Q: A lysine reaches from a helix toward an exposed strand edge on the target, an Impact N-terminal domain-containing protein from Mycoplasmatota. The binder is a 65-residue minibinder.

Target sequence: MTNFYIDNLIIKKSKFISITYEINNKKEVQEILDKLNVEHKKATHICYAYSLIENGVEIAGFSDDGEPKGTAGKPMYDLLKLKNLFGVLVVVIRYYGGVKLGAGGLVRSYRQASMLTINQILNKGIQDDKNNSRKK

Starting binder: MKLTEEEALERGERLYEDAKKDKNNPVVLESLRYKDEDGTYYYRFDFYFDDGSVDVYIFELEEED

Here is the predicted structure of the unmutated complex.
């Protein structure tokens, strides 16, 4: 059972479901994404970003999943780097609501959705793992 | 674990060959050697795939005397 945090918001009639998973290795990323693709077959986009440290190597990845290039997975990955977070997979599932957001709107929306669950990890990390504050 | 530049390049090449086995040939491989604010050197490899996904690998390099 993989620990995760979930929240959602609606922006211009689109529903964005934000899920951040605590993960230990790259294999878990595909397993989780496969499961979410089955559970959310009708989602318009399932975008993600992850970051891990494995054997001293930083391993990461992201996907815009059909959103315009650089508007979803890339901003989500930039947040993980900005917050110096490792061992996490952030997924934002979008159900399109019929109102276009534009590229700038998309970047802001995915960033906002990601922070909903990233903040939950950051708050837990402050209480459970003090090392992050010392490595800024 | 810190690597020499040659070790990082070798690992990057192996990762590229493995990526070709798991997905249709990566569309673009980009690499960059860079230094962060603390003076630590890294070698970064970005693999861009046809489905629009990107894999990133960052190796910390050994300091040079």
């Amino acid at each position: 059972m993989t620990n995760f945090y979930i929240d959602n918001l609606i922006i211009k009639k689109s529903k964005f479901i934000s899920i951040t998973y605590e993960i230990n290795n790259k294999k878990e990323v595909q397993e989780i994404l496969d499961k979410l693709n089955v559970e959310h077959k009708k989602a318009t986009h399932i975008c993600y970003a992850y970051s891990l440290i494995e054997n001293g190597v930083e391993i990461a990845g992201f996907s815009d999943d059909g959103e315009p290039k650089g508007t979803a997975g890339k901003p989500m990955y930039d947040l993980l780097k900005l917050k110096n977070l490792f061992g996490v997979l952030v997924v934002v599932i979008r159900y399109y609501g019929g109102v276009k957001l534009g590229a700038g709107g998309l970047v802001r929306s995915y960033r906002q959705a990601s922070m909903l669950t990233i903040n939950q990890i950051l708050n837990k990390g402050i209480q459970d793992d003090k090392n992050n504050s010392r490595k800024k | 674990m810190k690597l020499t530049e040659e070790e990082a390049l070798e690992r990057g090449e192996r990762l590229y060959e493995d990526a070709k086995k798991d997905k249709n040939n990566p569309v673009v491989l980009e690499s960059l050697r860079y230094k962060d604010e603390d003076g630590t050197y890294y070698y970064r490899f970005d693999f861009y795939f046809d489905d629009g996904s990107v894999d990133v690998y960052i190796f910390e390099l050994e300091e040079e005397d």

How do they meet?

A: The structures and binding effects are all predictions and may be mistaken. The binder's third strand lies along that edge, where its V54, V56 and I58 form backbone hydrogen bonds with target F62, A60 and E58, respectively. The lysine, K26, makes a salt bridge with binder D55 and a hydrogen bond with binder Y57. Each trial edits the baseline, the best binder so far.

Q: The first trial is S53M, I58V and F59V. Binder S53 grazes target Y48, F62 and S63, I58 pairs with target E58, and F59 rests on target V57. What happens?

A: The set is computed to be strongly unfavorable, and the start remains the baseline. No reliable binding arrangement emerges. Shrinking neighboring hydrophobic side chains may strip support from the strand, though S53M could also contribute.

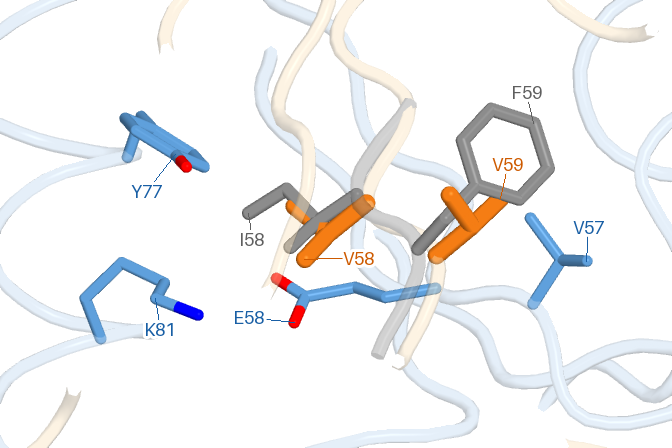
I58V and F59V near target V57, E58, Y77 and K81, with old side chains gray, new ones orange and target residues blue. The close-ups each come from a single predicted structure, whose polar contacts are dashed; only those that persist from model to model count as bonds in the text.

Q: What about D55N and V56I? Binder D55 has the salt bridge to target K26, and V56 sits against target A60.

A: This pair is computed to be favorable and becomes the baseline. N55 gives up the bridge and only brushes K26, while I56 keeps its backbone bond and reaches beyond A60 to target F62 and Y77. The added nonpolar contact probably outweighs the lost charge pair.

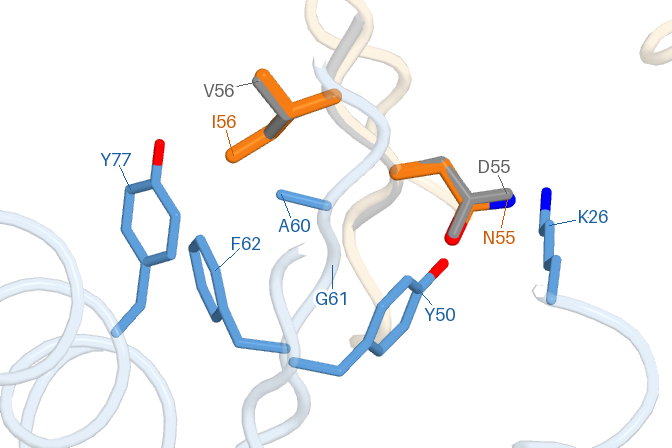
V56I and D55N with target K26, A60, F62 and Y77.

Q: Next come V54F, N55L and F59L. Binder V54 pairs with target F62, N55 brushes target K26, and F59 leans on target V57.

A: They are computed to be unfavorable and are dropped. F54 and L59 keep the same partners, and L55 lies against K26. Binder D22 gains a salt bridge to that lysine, but binder Y57 loses its hydrogen bond there. The exchange may be a poor one, though no single edit can be blamed.

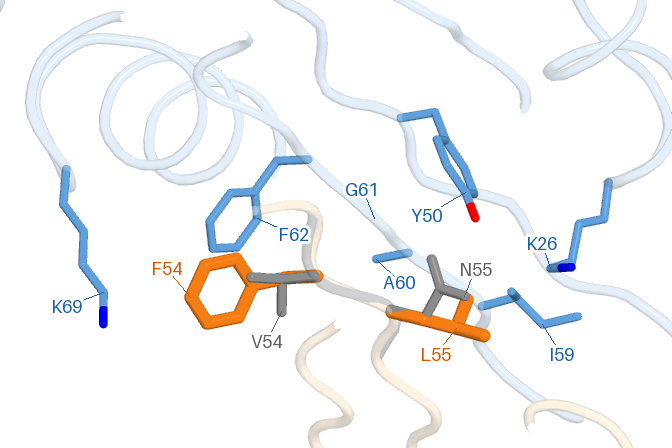
V54F and N55L with target K26, A60 and F62.

Q: And R11Q with I56Y? Binder R11, on the helix, skims target V57, while I56 touches target A60, F62 and Y77.

A: The baseline stays, as the pair is computed to be unfavorable. Q11 is out of contact. Y56 keeps the backbone bond and both aromatic neighbors but no longer nestles against A60, and binder Y57 lets go of target K26. The ring may fit this spot less closely than isoleucine.

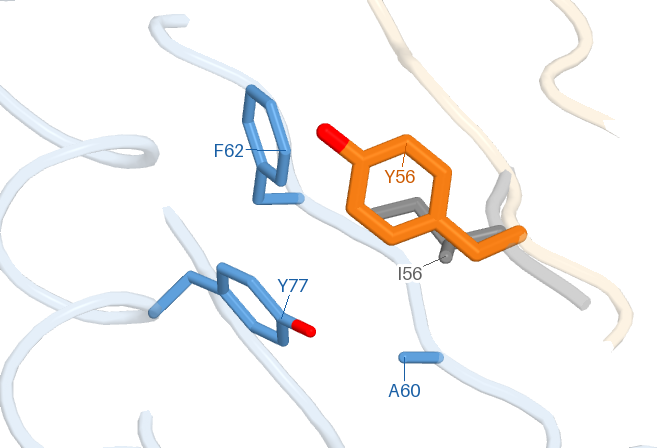
I56Y with target A60, F62 and Y77.

Q: L32E, K35R and Y42K change the binder's first and second strands, at residues with no lasting target contact. How do they fare?

A: They are computed to be favorable, and all carry forward. The new residues also stay clear of the target, and binder R44 now sits near target K81, a pairing of like charges. The contacts do not explain the gain.

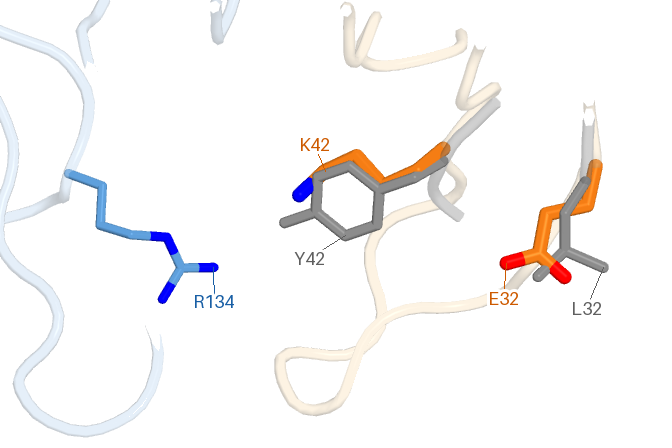
Y42K and L32E with target R134.

Q: Then Y43R and N55W. Binder Y43 is off the interface, and N55 lightly meets target K26, Y50, A60 and G61.

A: This trial is computed to be unfavorable and is set aside. W55 presses against K26, R43 touches nothing on the target, and binder R44 is no longer near target K81. Tryptophan may be too bulky beside the lysine, or losing Y43 may disturb the binder's own sheet.

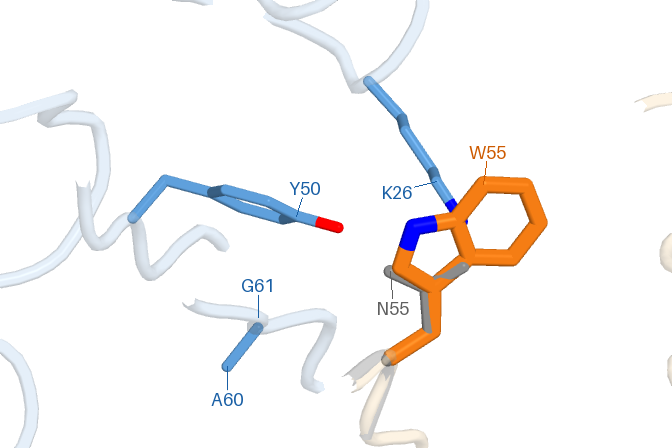
N55W with target K26, Y50, A60 and G61.

Q: What of R44S and N55I? Binder R44 is close to target K81, and N55 is beside target K26.

A: They are computed to be about neutral, so the baseline holds. S44 removes the like-charge pairing and I55 rests on K26, but binder I56 loses target F62 and binder Y57 loses its bond to K26. Gains and losses plausibly cancel.

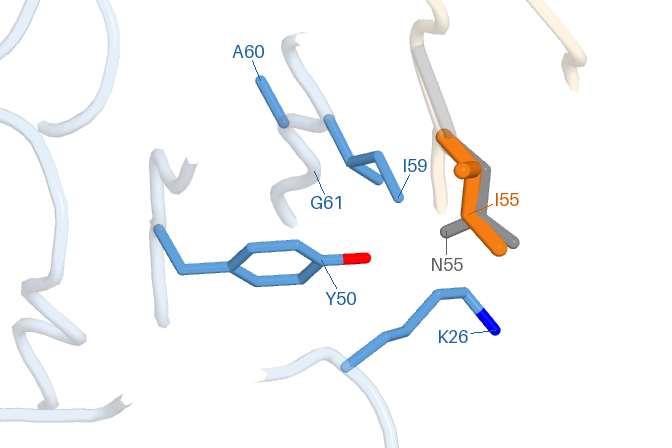
N55I with target K26, Y50, I59, A60 and G61.

Q: Now D38N, N55E and E60R. Binder D38 and E60 make no regular target contact, and N55 still grazes target K26.

A: Together they are computed to be favorable, giving a new baseline. E55 forms a salt bridge with K26, while binder I56 slips off target F62 but retains A60 and Y77. N38 and R60 stay out of contact. The restored charge pair is the likeliest reason, although the edit is not isolated.

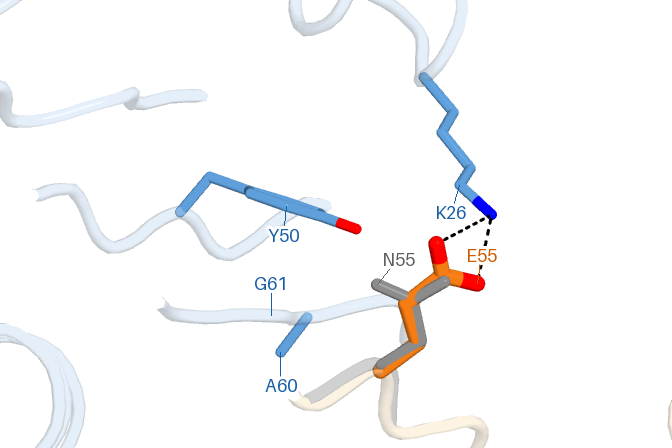
N55E with target K26, Y50, A60 and G61.

Q: How about Y48F, S53T and E55W? Binder Y48 is away from the target, S53 skims target Y48, F62 and S63, and E55 bridges to target K26.

A: The combination is computed to be unfavorable and is not kept. F48 stays away, T53 makes the same faint contacts, and binder I56 regains target F62. W55 lies against K26 but cannot complement its charge, which probably costs more than is gained.

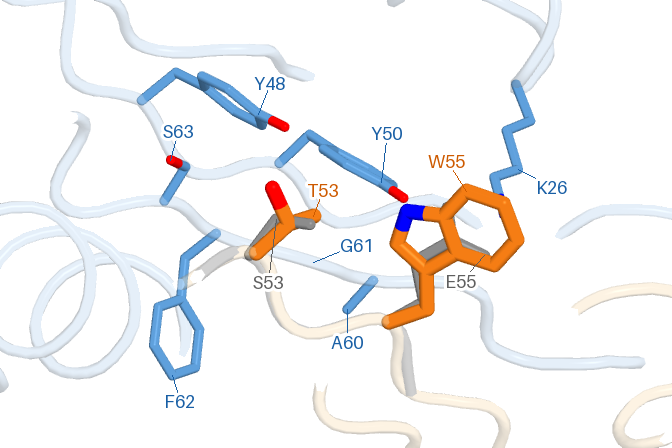
E55W and S53T with target K26, Y48, F62 and S63.

Q: E30V and Y41L alter binder sheet residues that do not engage the target. Any effect?

A: The result is computed to be essentially neutral, leaving the baseline in place. Neither replacement reaches the target, and the fold appears to tolerate the pair.

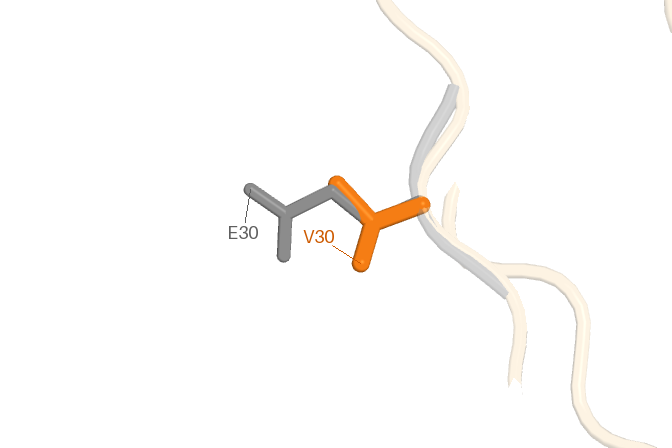
E30V, with no target residue close enough to draw.

Q: And L29A, R33K and Y48F, also at binder sheet positions outside the interface?

A: These are computed to be unfavorable and are discarded. None makes a target contact, and binder I56 even recovers target F62, so the interface offers no explanation. Trimming L29 or removing the Y48 hydroxyl might weaken the binder's fold.

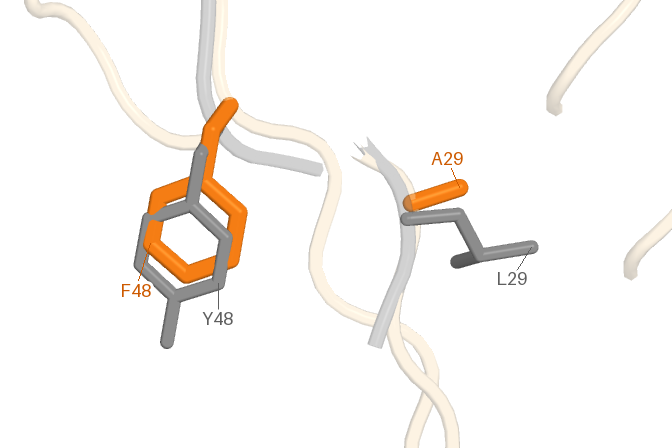
L29A and Y48F, with no target residue close enough to draw.

Q: Next are K21R and E55W. Binder K21 is on the helix, clear of the target, and E55 pairs with target K26.

A: The pair is computed to be unfavorable, so E55 stays. W55 again trades the salt bridge for simple contact with K26, and binder I56 picks up target F62. Since K21R is conservative and remains out of contact, the lost bridge is the likely cost.

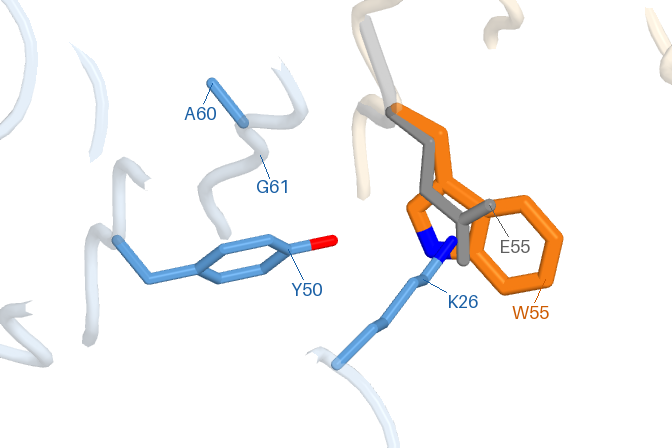
E55W with target K26, Y50, A60 and G61.

Q: What about I56L and I58L? Binder I56 lies against target A60 and Y77, and I58 against target E58.

A: The swap is computed to be unfavorable and is not adopted. Both leucines keep the same partners and backbone bonds, so the contacts do not account for it. Isoleucine branches at its beta carbon and favors a strand more than leucine does, which may help hold the paired edge in shape.

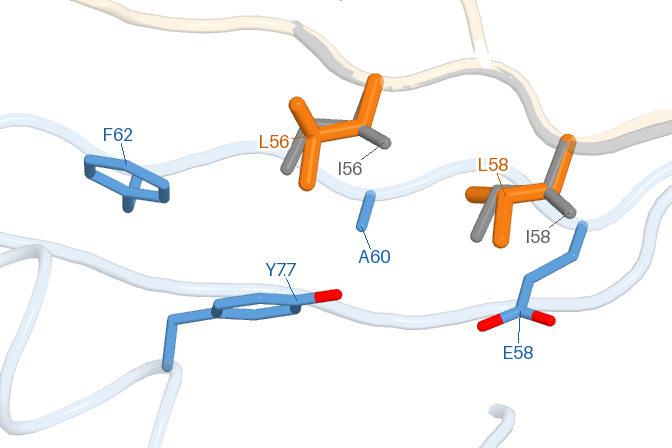
I56L and I58L with target E58, A60, F62 and Y77.

Q: Then E5D, S53T and I58T. Binder E5 is remote from the target, S53 brushes target S63 and its neighbors, and I58 pairs with target E58.

A: This set is computed to be roughly neutral, and the baseline is unchanged. D5 stays remote, T53 settles against S63, T58 preserves the pairing, and binder K42 gains a salt bridge to E58. Threonine is also beta-branched and may suffice beside this charged partner.

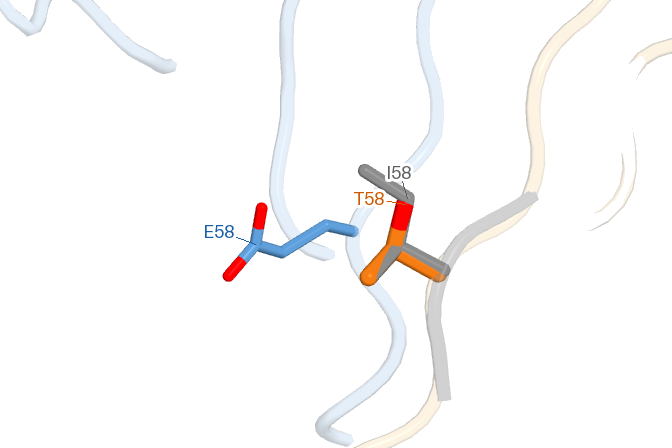
I58T with target E58.

Q: How do E55P, I56F and I58L fare? Binder E55 holds target K26, I56 meets target A60 and Y77, and I58 meets target E58.

A: They are computed to be strongly unfavorable and are rejected. The binder has no dependable predicted placement. Proline removes the charge and a backbone amide hydrogen, and it fits poorly within a strand. Losing beta branching at the other positions may add to the damage.

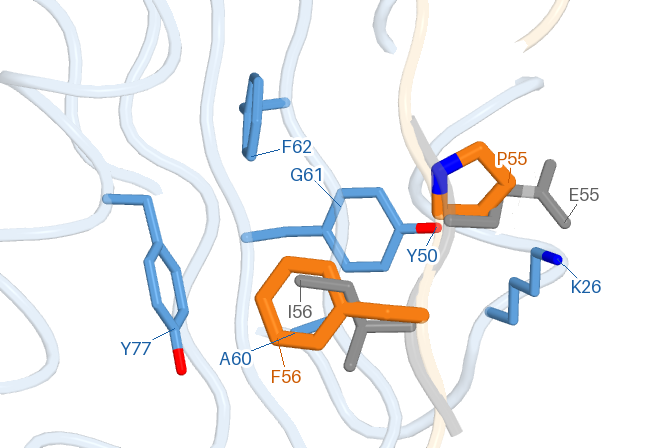
I56F and E55P with target K26, A60, F62 and Y77.

Q: And E17R, S53V and Y57D? Binder E17 has no target partner, S53 skims target Y48, F62 and S63, and Y57 covers target I59.

A: The baseline stands, because this trial is computed to be unfavorable. R17 and V53 change no contacts, while D57 only grazes target V57, E58 and I59. Replacing a ring with a short acid probably leaves the hydrophobic I59 poorly covered.

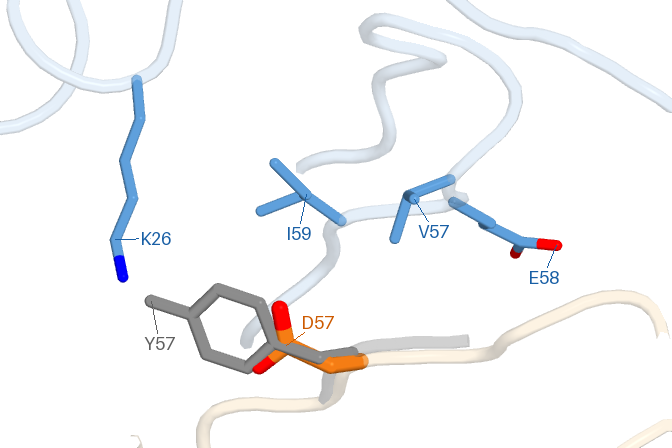
Y57D with target K26, V57, E58 and I59.

Q: What of R11Y, G52A and I56T? Binder R11 brushes target V57, G52 brushes target F62 and S63, and I56 rests on target A60 and Y77.

A: The set is computed to be strongly unfavorable and goes no further. Y11 loses contact, and A52 adds a faint touch of target D64. T56 keeps its backbone bond but loses the side-chain contacts. Beta branching alone seems insufficient here without nonpolar bulk, though replacing the flexible glycine may also hurt.

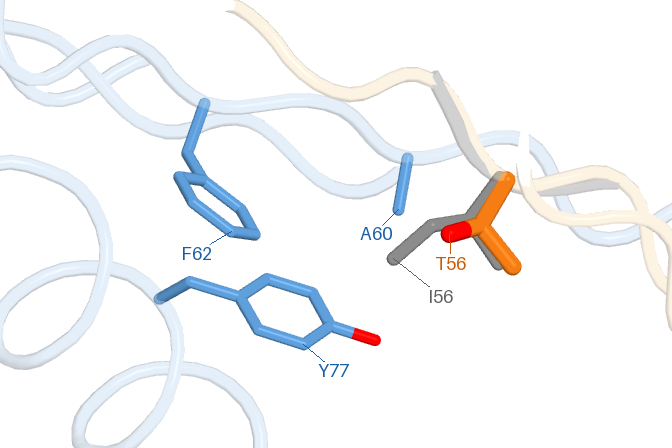
I56T with target A60, F62 and Y77.

Q: Now M1R, E55K and I56F. Binder M1 grazes target G56, E55 bridges to target K26, and I56 touches target A60 and Y77.

A: These edits are computed to be strongly unfavorable, and none is retained. R1 is out of contact, and K55 leaves K26, only skimming target Y50, A60 and G61. F56 touches A60, F62 and Y77, evidently without compensating. Turning an attraction to K26 into a like-charge pairing probably does much of the harm.

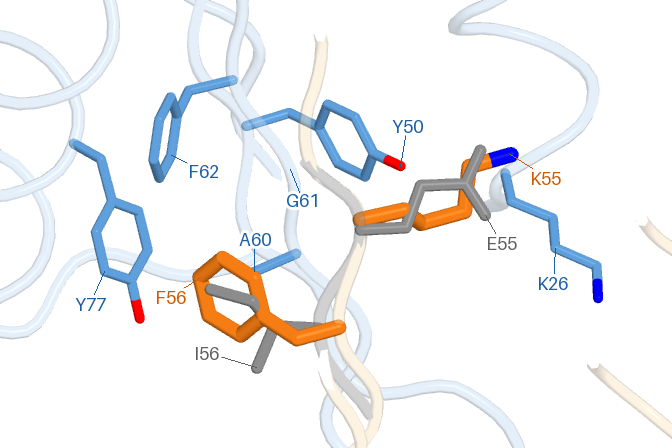
I56F and E55K with target K26, A60, F62 and Y77.

Q: Which design is best overall?

A: It is the baseline carrying L32E, K35R, D38N, Y42K, D55E, V56I and E60R. Together these are computed to be strongly favorable relative to the start, with a confidently predicted interface.

Final binder: MKLTEEEALERGERLYEDAKKDKNNPVVLESERYRDENGTYKYRFDFYFDDGSVEIYIFRLEEED

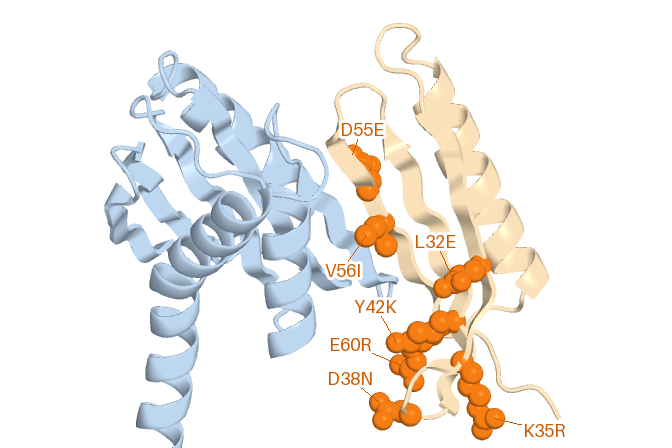
The final complex, with the target pale blue, the binder pale orange and side chains that differ from the start as orange spheres.

Q: What does this target want from a binder?

A: The predictions favor a regular edge strand whose positions 54, 56 and 58 hydrogen-bond to the backbone of target F62, A60 and E58. Beta-branched side chains suit those binder positions: valine at 54, isoleucine at 56 to reach target A60 and Y77, and isoleucine or perhaps threonine at 58. They also favor glutamate at binder 55 opposite target K26, with aromatic Y57 and F59 covering target I59 and V57.

Designs fare worse with tryptophan, proline or lysine at binder 55, with rings, leucine or threonine at 56, and with aspartate at 57, though each comes alongside other edits. Changes away from the interface can matter too, but the predictions chiefly favor keeping the strand's shape, its close hydrophobic fit and an acid facing the target's lysine.